# Editing an antibody Fv against the exodeoxyribonuclease 7 small subunit

The surface covered by this antibody Fv was a largely helical face of the exodeoxyribonuclease 7 small subunit from Chloroflexota, together with a loop near its N terminus. Acidic side chains lay among leucines and methionines on the helices, while the loop mixed charged and nonpolar residues.

Target sequence: MVKKKPKIEMSFEEAVEQLKTTTEELEQGKLSLDRAMELYENGMELATYCFELLNKAEIKIQEINVNHQIDLDKEE

Starting design: VH: EVQLVESGGGLVQPKGSLKLSCAASGFDVSDSHGNWVRQAPGKGLEWVARILPKLLNYVTYYADSVKDRFTISRDDSQSMLYLQMNNLKTEDTAMYYCVRVGPSYWGQGTSVTVSS VL: DIQMTQSPASLSASVGETVTITCRASGNIFNQLAWFQQKQGKSPQLLVYNANNLGDGVPSRFSGSGSGTQYSLKINSLQPEDFGSYYCQHTFGPLRTFGGGTKLEIK

A model of the two together, with the target as the first chain:
């Protein structure tokens, strides 16, 4: 098997813009059930992806804070 | 109006391979997720795999029971969904359903029997 | 992965009765739950999506409810055509796990 596992490759900003567009279309209120279901499903994937990116950023900030504190301790 | 037609089922020996197809008509597949769901004789429903649309880069997810043996794929220009099944086991014997537009539309199924 | 525990596994009831089938998720699924009916020899059909929205053409005697980890399908005034099997499925996150099913038999 030579297939590679695909990943969502959007930046956070691109994902948020797509989520905004999806939400605006859902809010129009004249959608067929089929279209609403597709938009909702895609919107939930985008939202989950955004939360994953934010969680990765939070972890990275904690690593930076630990390293910063270590550097301050060395200077004292 | 919406139709999903599965094909490619049949009798196959253990460790064999089989490729299932699902032809969609009556709707635009481009924003739709694709799913395969199976049902062993006399048993309940088991979700097998899903593939996300192009907007979400065709990301795939699999049930643990089929991971690394099955590959879901799609061809939106021909409105097709596929399931490549490798290293088949007797436990894979089931009716296989194509499911599209969230959980809304189901095909009639294609039967797969894995028997020595 | 979130597991779905569906109960009861089988249920026998008379025409005109009201029955309730339940699903419990092993973690919060945020109302991302569907219910399906499968009559013997047929493909499953959607009854309820997102916990409490009826699918197209589904009779109003069906209703879904719940939140968090606990969800229910209620069938009011049971009809002869309602016998068959019922399944819940969570639609939260990457996977789409089904409950074990409920076989509904009409007395």
């Amino acid at each position: 098997m030579v297939k590679k596992k695909p990943k969502i490759e959007m930046s956070f900003e691109e994902a948020v813009e797509q989520l905004k567009t999806t939400t605006e279309e859902l809010e129009q209120g004249k959608l067929s059930l089929d279209r609403a279901m597709e938009l909702y499903e895609n919107g939930m994937e985008l939202a989950t992806y955004c939360f994953e990116l934010l969680n990765k950023a939070e972890i990275k900030i904690q690593e930076i804070n630990v390293n910063h504190q270590i550097d301050l301790d060395k200077e004292e | 109006e919406v139709q999903l037609v599965e094909s490619g089922g049949g009798l196959v020996q253990p460790k064999g391979s089989l490729k299932l197809s699902c032809a969609a008509s009556g709707f635009d597949v481009s924003d739709s997720h694709g799913n395969w769901v199976r049902q062993a004789p006399g048993k309940g429903l088991e979700w097998v795999a899903r593939i996300l649309p192009k907007l979400l880069n065709y990301v795939t997810y699999y049930a643990d029971s089929v991971k690394d043996r099955f590959t879901i794929s799609r061809d939106d220009s021909q409105s097709m969904l596929y399931l490549q099944m490798n290293n088949l086991k007797t436990e894979d014997t089931a009716m296989y359903y194509c499911v599209r537009v969230g959980p809304s539309y189901w095909g009639q199924g294609t039967s797969v029997t894995v028997s020595s | 992965d979130i597991q779905m525990t569906q109960s009861p596994a089988s249920l026998s009831a008379s025409v005109g009765e009201t029955v309730t089938i339940t699903c419990r998720a092993s973690g919060n699924i945020f109302n991302q739950l569907a219910w399906f009916q499968q009559k013997q020899g047929k493909s499953p059909q959607l009854l309820v999506y997102n916990a409490n929205n009826l699918g197209d053409g589904v009779p109003s005697r069906f209703s879904g409810s719940g939140s968090g980890t606990q969800y229910s399908l209620k069938i009011n005034s049971l009809q002869p055509e309602d016998f068959g099997s019922y399944y819940c499925q969570h639609t939260f996150g990457p996977l789409r796990t089904f409950g074990g099913g409920t076989k509904l038999e009409i007395k």

Every structure below was modelled, and each stated change in binding came from a computed score of the interface rather than from a measurement. Each mutant was built on and compared with the best design up to that point, called the reference. Binder residues are marked VH or VL, and numbering is sequential along each chain.

## VH Tyr105Phe

VH Tyr105, in CDR-H3, lay against target Asp34 and formed a hydrogen bond with it. Replacing it with phenylalanine was predicted to destabilize the complex. The ring still rested on Asp34, but the hydrogen bond disappeared with the hydroxyl group, suggesting that this carboxylate favored a neighbor able to donate one. The starting design remained the reference.

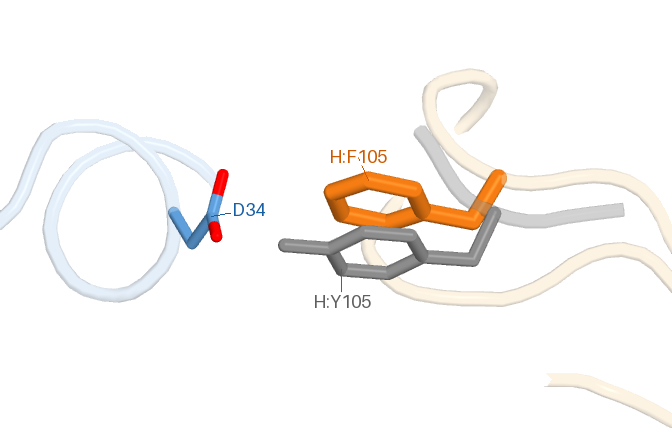
VH Tyr105Phe beside target Asp34, with the old side chain in gray, the new one in orange and the target residue in blue. Throughout, dashed lines are the polar contacts of just the one model drawn; only those that persist from model to model count as bonds in the text.

## VH Leu55Trp

Tryptophan replaced VH Leu55, a CDR-H2 residue that touched target Met10 and Gln18. Predicted binding was weaker, and the edit was dropped. The mutant could not be placed reliably on the target, so its contacts were unknown. The indole may have been too bulky for the space that leucine had occupied.

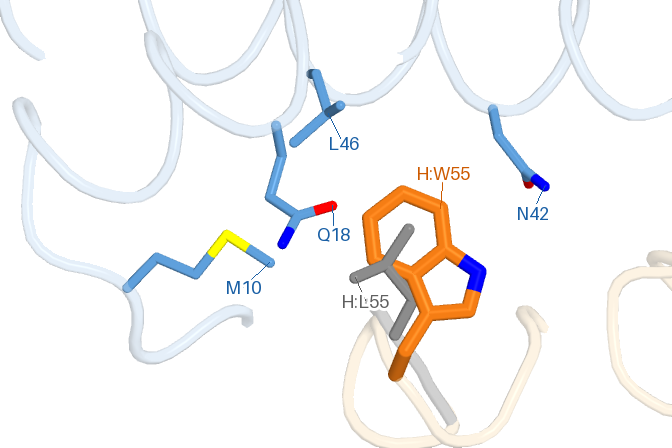
VH Leu55Trp with target Met10, Gln18, Asn42 and Leu46.

## VH Val59Asp

Farther along CDR-H2, VH Val59 rested against target Lys7 and Ile8. The aspartate mutant was inferior by the score, so valine stayed. No dependable model of this complex emerged. Although aspartate could in principle pair with a lysine, putting a charge beside nonpolar Ile8 probably cost more than any such pairing returned.

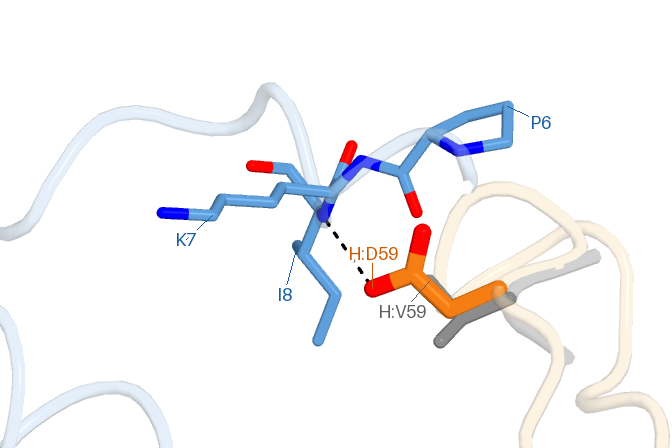
VH Val59Asp near target Pro6, Lys7 and Ile8.

## VH Pro103Phe

VH Pro103, which sat against target Met37 from CDR-H3, was changed to phenylalanine. The edit was predicted to stabilize the complex, and this mutant became the reference.

The new ring only grazed Met37, and VL Arg96 lost its salt bridge to target Glu41, so the contacts did not explain the gain. Proline restricts the backbone, and its removal may have let the loop settle more comfortably.

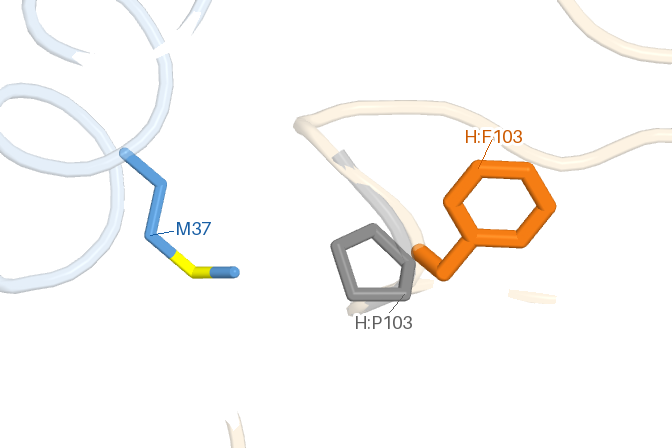
VH Pro103Phe next to target Met37.

## VH His33Ser

In CDR-H1, VH His33 lay against target Glu41 and Glu45 and hydrogen-bonded to Asn42. With serine in its place, predicted binding was weaker, and histidine was retained.

Serine formed a hydrogen bond to Glu41 but gave up the ring's packing and the bond to Asn42. The surroundings also shifted. VH Arg50 and VL Arg96 gained salt bridges to target Glu41, and VH Val101 reached target Glu38, while VL Arg96 lost target Glu45 and VH Val59 lost target Ile8. The new interactions apparently could not replace a side chain that both filled space and satisfied a polar partner.

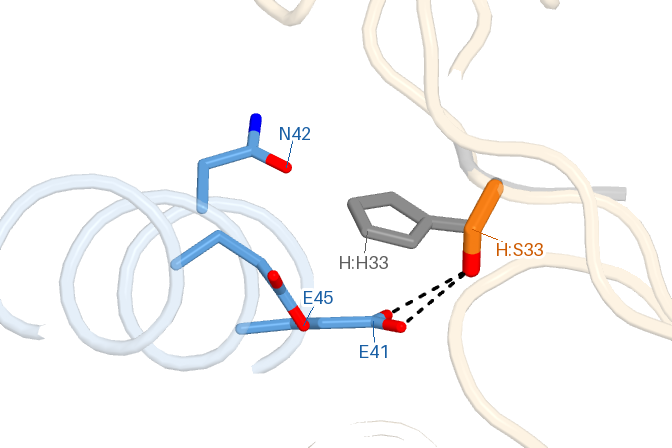
VH His33Ser with target Glu41, Asn42 and Glu45.

## VH Tyr58Phe

This edit removed the hydroxyl from VH Tyr58, a CDR-H2 residue that only brushed target Pro6. Predicted binding was essentially unchanged, and the reference stood. Phenylalanine made the same marginal contact, although neighboring VH Val59 slipped off target Ile8. The hydroxyl seemed to contribute little to the interface.

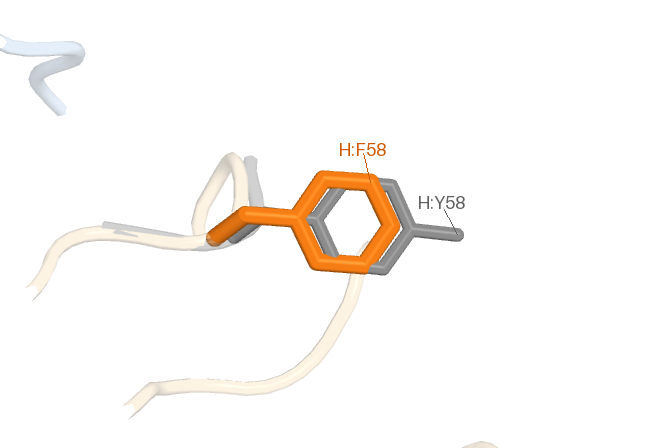
VH Tyr58Phe, with no target residue near enough to be drawn.

## VH Leu56Phe

VH Leu56 in CDR-H2 nestled among target Ile8, Asn42, Glu45 and Leu46, where the N-terminal loop met a helix. Its replacement by phenylalanine was superior by the score and was carried forward alongside VH Pro103Phe.

The ring kept all of leucine's partners and also reached target Met10. Elsewhere, VH Val101 came against target Glu38, and VL Arg96 recovered its salt bridge to target Glu41. The larger, flatter side chain probably filled this partly hydrophobic recess more completely.

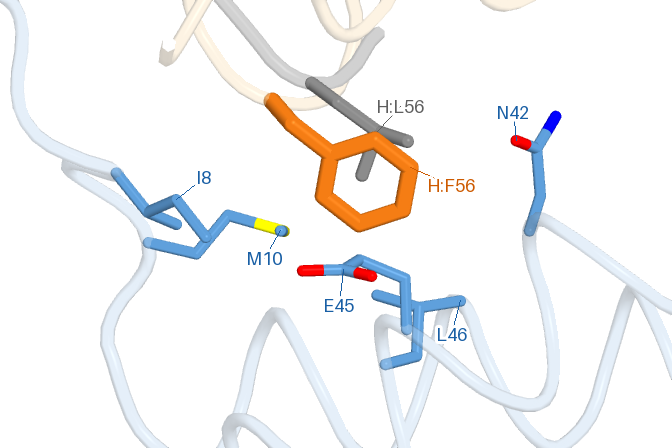
VH Leu56Phe among target Ile8, Met10, Asn42, Glu45 and Leu46.

## VH Leu52Lys

Lysine was substituted for VH Leu52, a CDR-H2 residue in contact with target Glu45. The edit was predicted to destabilize the complex severely and was discarded. The modelled arrangement was too uncertain to assign contacts. A nearby glutamate does not guarantee a useful salt bridge: VH Arg50 already paired with Glu45, and another positive charge may have been costly to bury there.

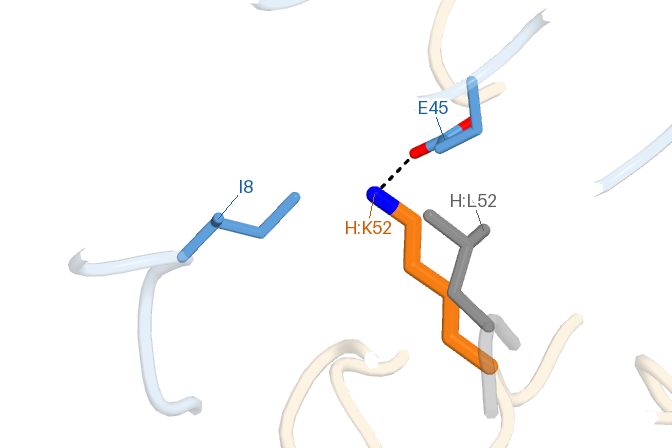
VH Leu52Lys with target Ile8 and Glu45.

## VH Asn57Phe

VH Asn57 in CDR-H2 formed a hydrogen bond to the backbone of target Lys7. Changing it to phenylalanine gave weaker predicted binding, and the reference was kept.

The ring lay against target Ile8 and Glu9 but could not make the hydrogen bond. Across the interface, VL Leu46 lost contact with target Met37, and VL Tyr49 with target Leu33 and Met37. These distant losses may have mattered more than the local exchange of a polar bond for packing.

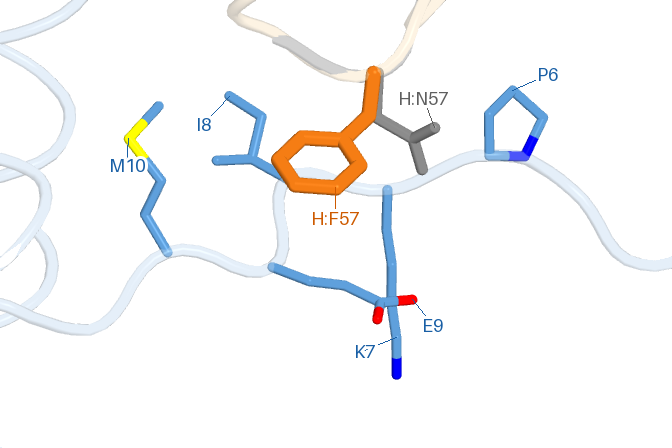
VH Asn57Phe along the target segment from Pro6 to Met10.

## VH Phe56Ile

VH Phe56, surrounded by target Ile8, Met10, Asn42, Glu45 and Leu46, was changed to isoleucine. The mutant was far inferior by the score, so phenylalanine remained. No trustworthy binding geometry was obtained. Because leucine, phenylalanine and isoleucine are all hydrophobic, shape was the likely distinction: isoleucine branches next to the backbone and lacks the reach of the ring.

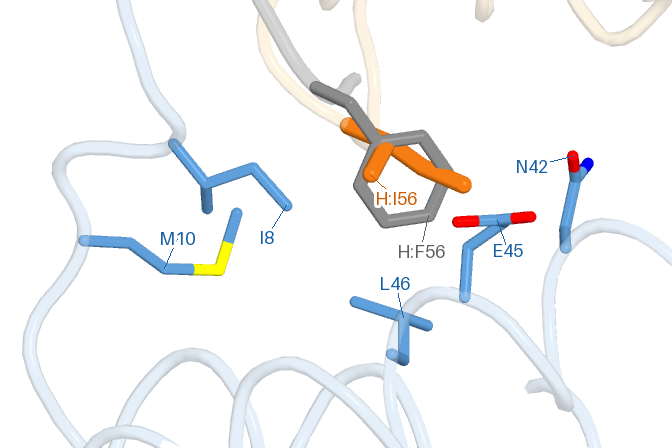
VH Phe56Ile with target Ile8, Met10, Asn42, Glu45 and Leu46.

## VH Leu55Tyr

Tyrosine was introduced at VH Leu55, which in the current reference touched target Gln18. This edit was predicted to destabilize the complex and was not kept. Tyrosine contacted target Met10 and Gln18 and added a hydrogen bond to Gln18, so the contacts alone did not account for the loss. Together with the tryptophan mutant, it suggested that large aromatic side chains fitted this position poorly.

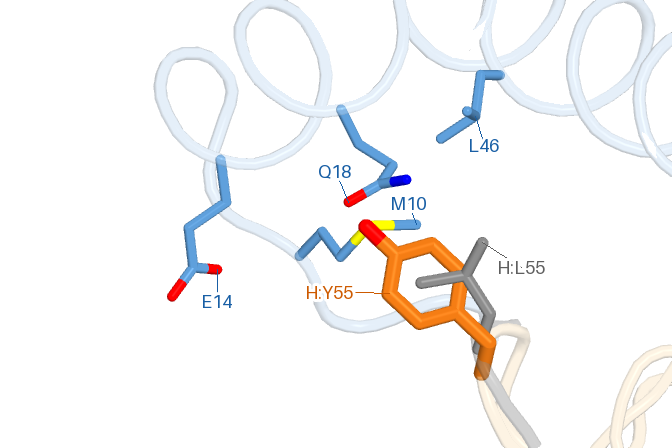
VH Leu55Tyr near target Met10, Glu14, Gln18 and Leu46.

## VH Ser104Lys

VH Ser104 in CDR-H3 made only glancing contact with target Met37. With lysine there, predicted binding was stronger, and the edit joined VH Leu56Phe and VH Pro103Phe in the reference.

Lysine lay along target Asp34 and Met37 and formed a salt bridge with Asp34. Its hydrocarbon stem and charged tip probably suited a patch where a methionine adjoined a carboxylate. The benefit apparently outweighed the drawbacks: VL Asp56 came close to the like charge of target Asp34, and VL Tyr49 lost target Met37.

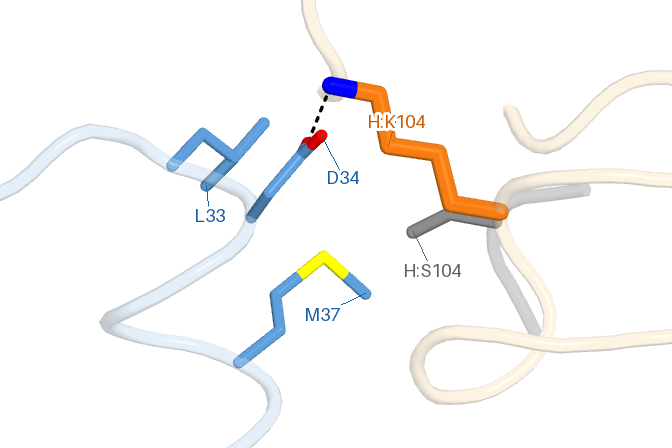
VH Ser104Lys with target Leu33, Asp34 and Met37.

## VH Asn57Phe in the presence of VH Lys104

Phenylalanine again replaced VH Asn57, which was still hydrogen-bonded to the backbone of target Lys7. This time the mutant was level with the reference by the score, and it was not adopted. The ring once more traded the hydrogen bond for contact with target Ile8 and Glu9, but no VL contacts were lost. The local exchange therefore seemed roughly even, with the net effect depending on the rest of the interface.

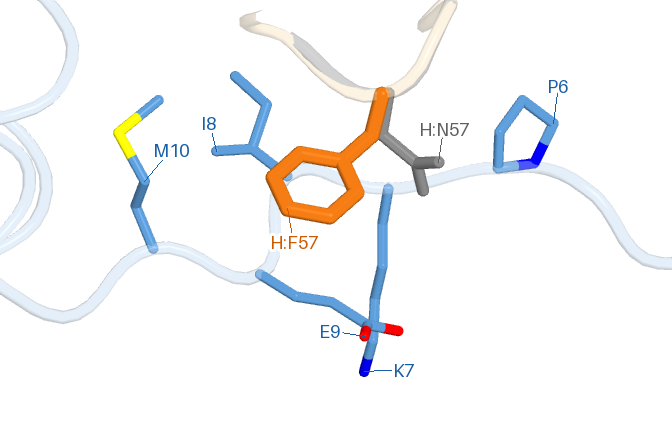
VH Asn57Phe beside target Pro6, Lys7, Ile8, Glu9 and Met10.

## VL Gly93Ser

VL Gly93 in CDR-L3 scarcely reached target Glu45. Substituting serine was predicted neither to stabilize nor to destabilize the complex appreciably, and glycine stayed. Serine did form a hydrogen bond to Glu45, but that bond may only have repaid the cost of displacing water from the two polar groups.

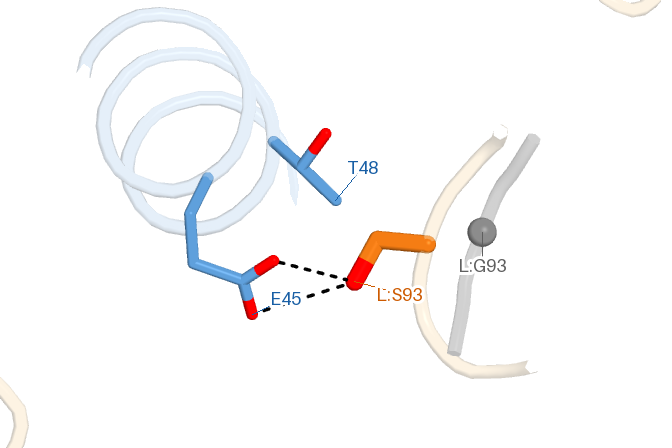
VL Gly93Ser with target Glu45 and Thr48.

## VH Phe27Tyr

This edit added a hydroxyl to VH Phe27, a CDR-H1 residue at the very edge of contact with target Glu38. Predicted binding stayed about the same, leaving the reference in place. Tyrosine was just as peripheral, which probably explained the tolerance. VL Gln32 gained packing and a hydrogen bond with target Tyr40, without evident benefit.

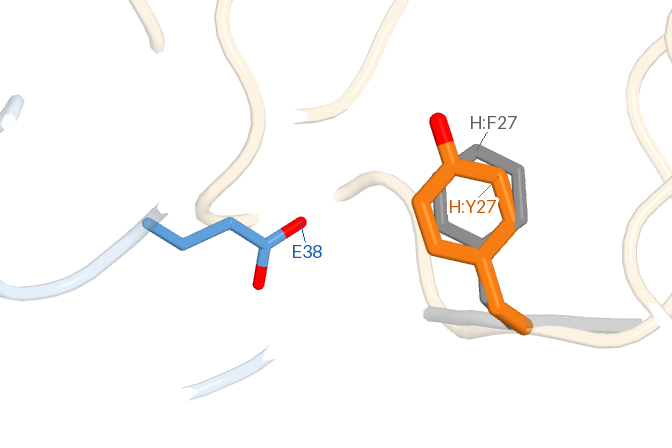
VH Phe27Tyr near target Glu38.

## VH Val101Glu

Glutamate replaced VH Val101, which lay against target Asp34 and Glu38 from CDR-H3. Predicted binding was much weaker, and the edit was rejected. The new side chain still touched Glu38, bringing two negative charges together, and VH Asp31 also ended up near that target carboxylate. Electrostatic repulsion, which neutral valine had avoided, was the likely cause.

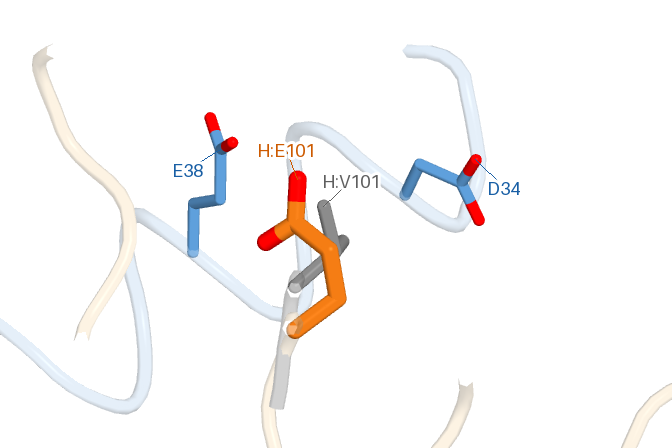
VH Val101Glu with target Asp34 and Glu38.

## VH Asp31Glu

VH Asp31 in CDR-H1 made a salt bridge with target Arg35 and, through its backbone, a hydrogen bond to target Asn42. Lengthening it to glutamate gave a mutant comparable by the score, so aspartate was kept. Both interactions survived, although VL Arg96 lost its salt bridge to target Glu41. Either length of acidic side chain appeared to serve the flexible target arginine.

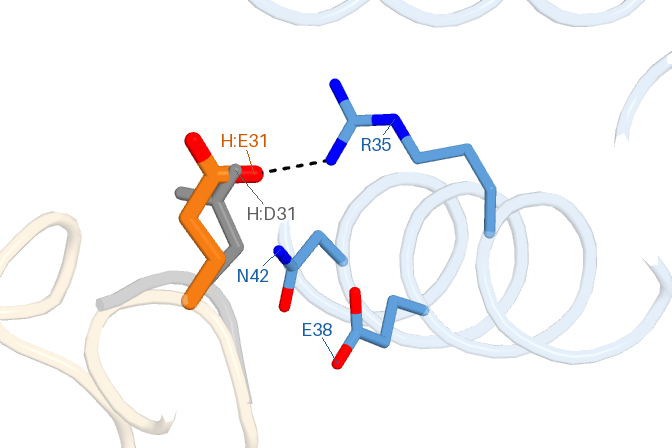
VH Asp31Glu with target Arg35, Glu38 and Asn42.

## VH Tyr105Trp

VH Tyr105, still resting on target Asp34 and hydrogen-bonded to it, was changed to tryptophan. Predicted binding hardly moved, and the reference was retained. Tryptophan preserved both the packing and the hydrogen bond, which its indole NH can donate. Set beside the phenylalanine mutant, this suggested that having a donor mattered more than ring size.

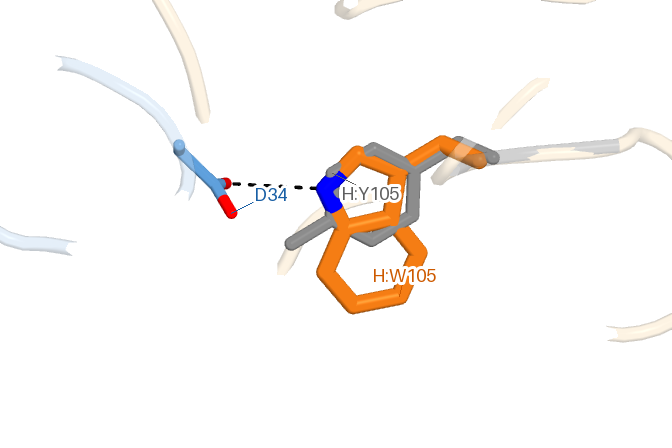
VH Tyr105Trp beside target Asp34.

## The design with VH Leu56Phe, Pro103Phe and Ser104Lys

The best design overall carried these three VH edits and an unchanged VL. Its predicted binding was far stronger than that of the starting design, although its interface was modelled with only moderate confidence.

Final design: VH: EVQLVESGGGLVQPKGSLKLSCAASGFDVSDSHGNWVRQAPGKGLEWVARILPKLFNYVTYYADSVKDRFTISRDDSQSMLYLQMNNLKTEDTAMYYCVRVGFKYWGQGTSVTVSS VL: DIQMTQSPASLSASVGETVTITCRASGNIFNQLAWFQQKQGKSPQLLVYNANNLGDGVPSRFSGSGSGTQYSLKINSLQPEDFGSYYCQHTFGPLRTFGGGTKLEIK

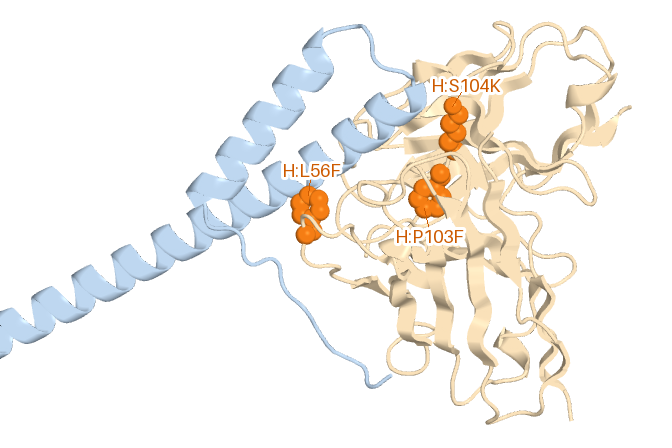
The whole final complex, with the target in pale blue, the binder in pale orange and the side chains that differ from the start as orange spheres.

## What the predictions favored against this target

Where the target's loop met its helical face, the predictions favored hydrophobic side chains of particular shapes. Phenylalanine was the best residue tried at VH 56, reaching target Ile8, Met10 and Leu46, whereas isoleucine fared very poorly. Around it, leucine was preferred to large aromatics at VH 55 and to lysine at VH 52, and valine to aspartate at VH 59.

Around target Asp34 and Glu38, they favored a long, positively charged side chain at VH 104, an aromatic hydrogen-bond donor at VH 105 and neutral valine at VH 101, where an acid was strongly disfavored. Phenylalanine surpassed proline at VH 103, for reasons the contacts left open.

Between these regions, histidine was preferred to serine at VH 33, against target Glu41, Asn42 and Glu45. VH Arg50 and VL Arg96, neither of which was edited, supplied countercharges to this acidic stretch, and either acid at VH 31 paired with target Arg35. Adding or removing a hydroxyl at the margins made little difference. Overall, the predictions favored filling the hydrophobic recess and offering donors and positive charges to the target's carboxylates, while avoiding charged replacements for the leucine and valine side chains already seated against the target.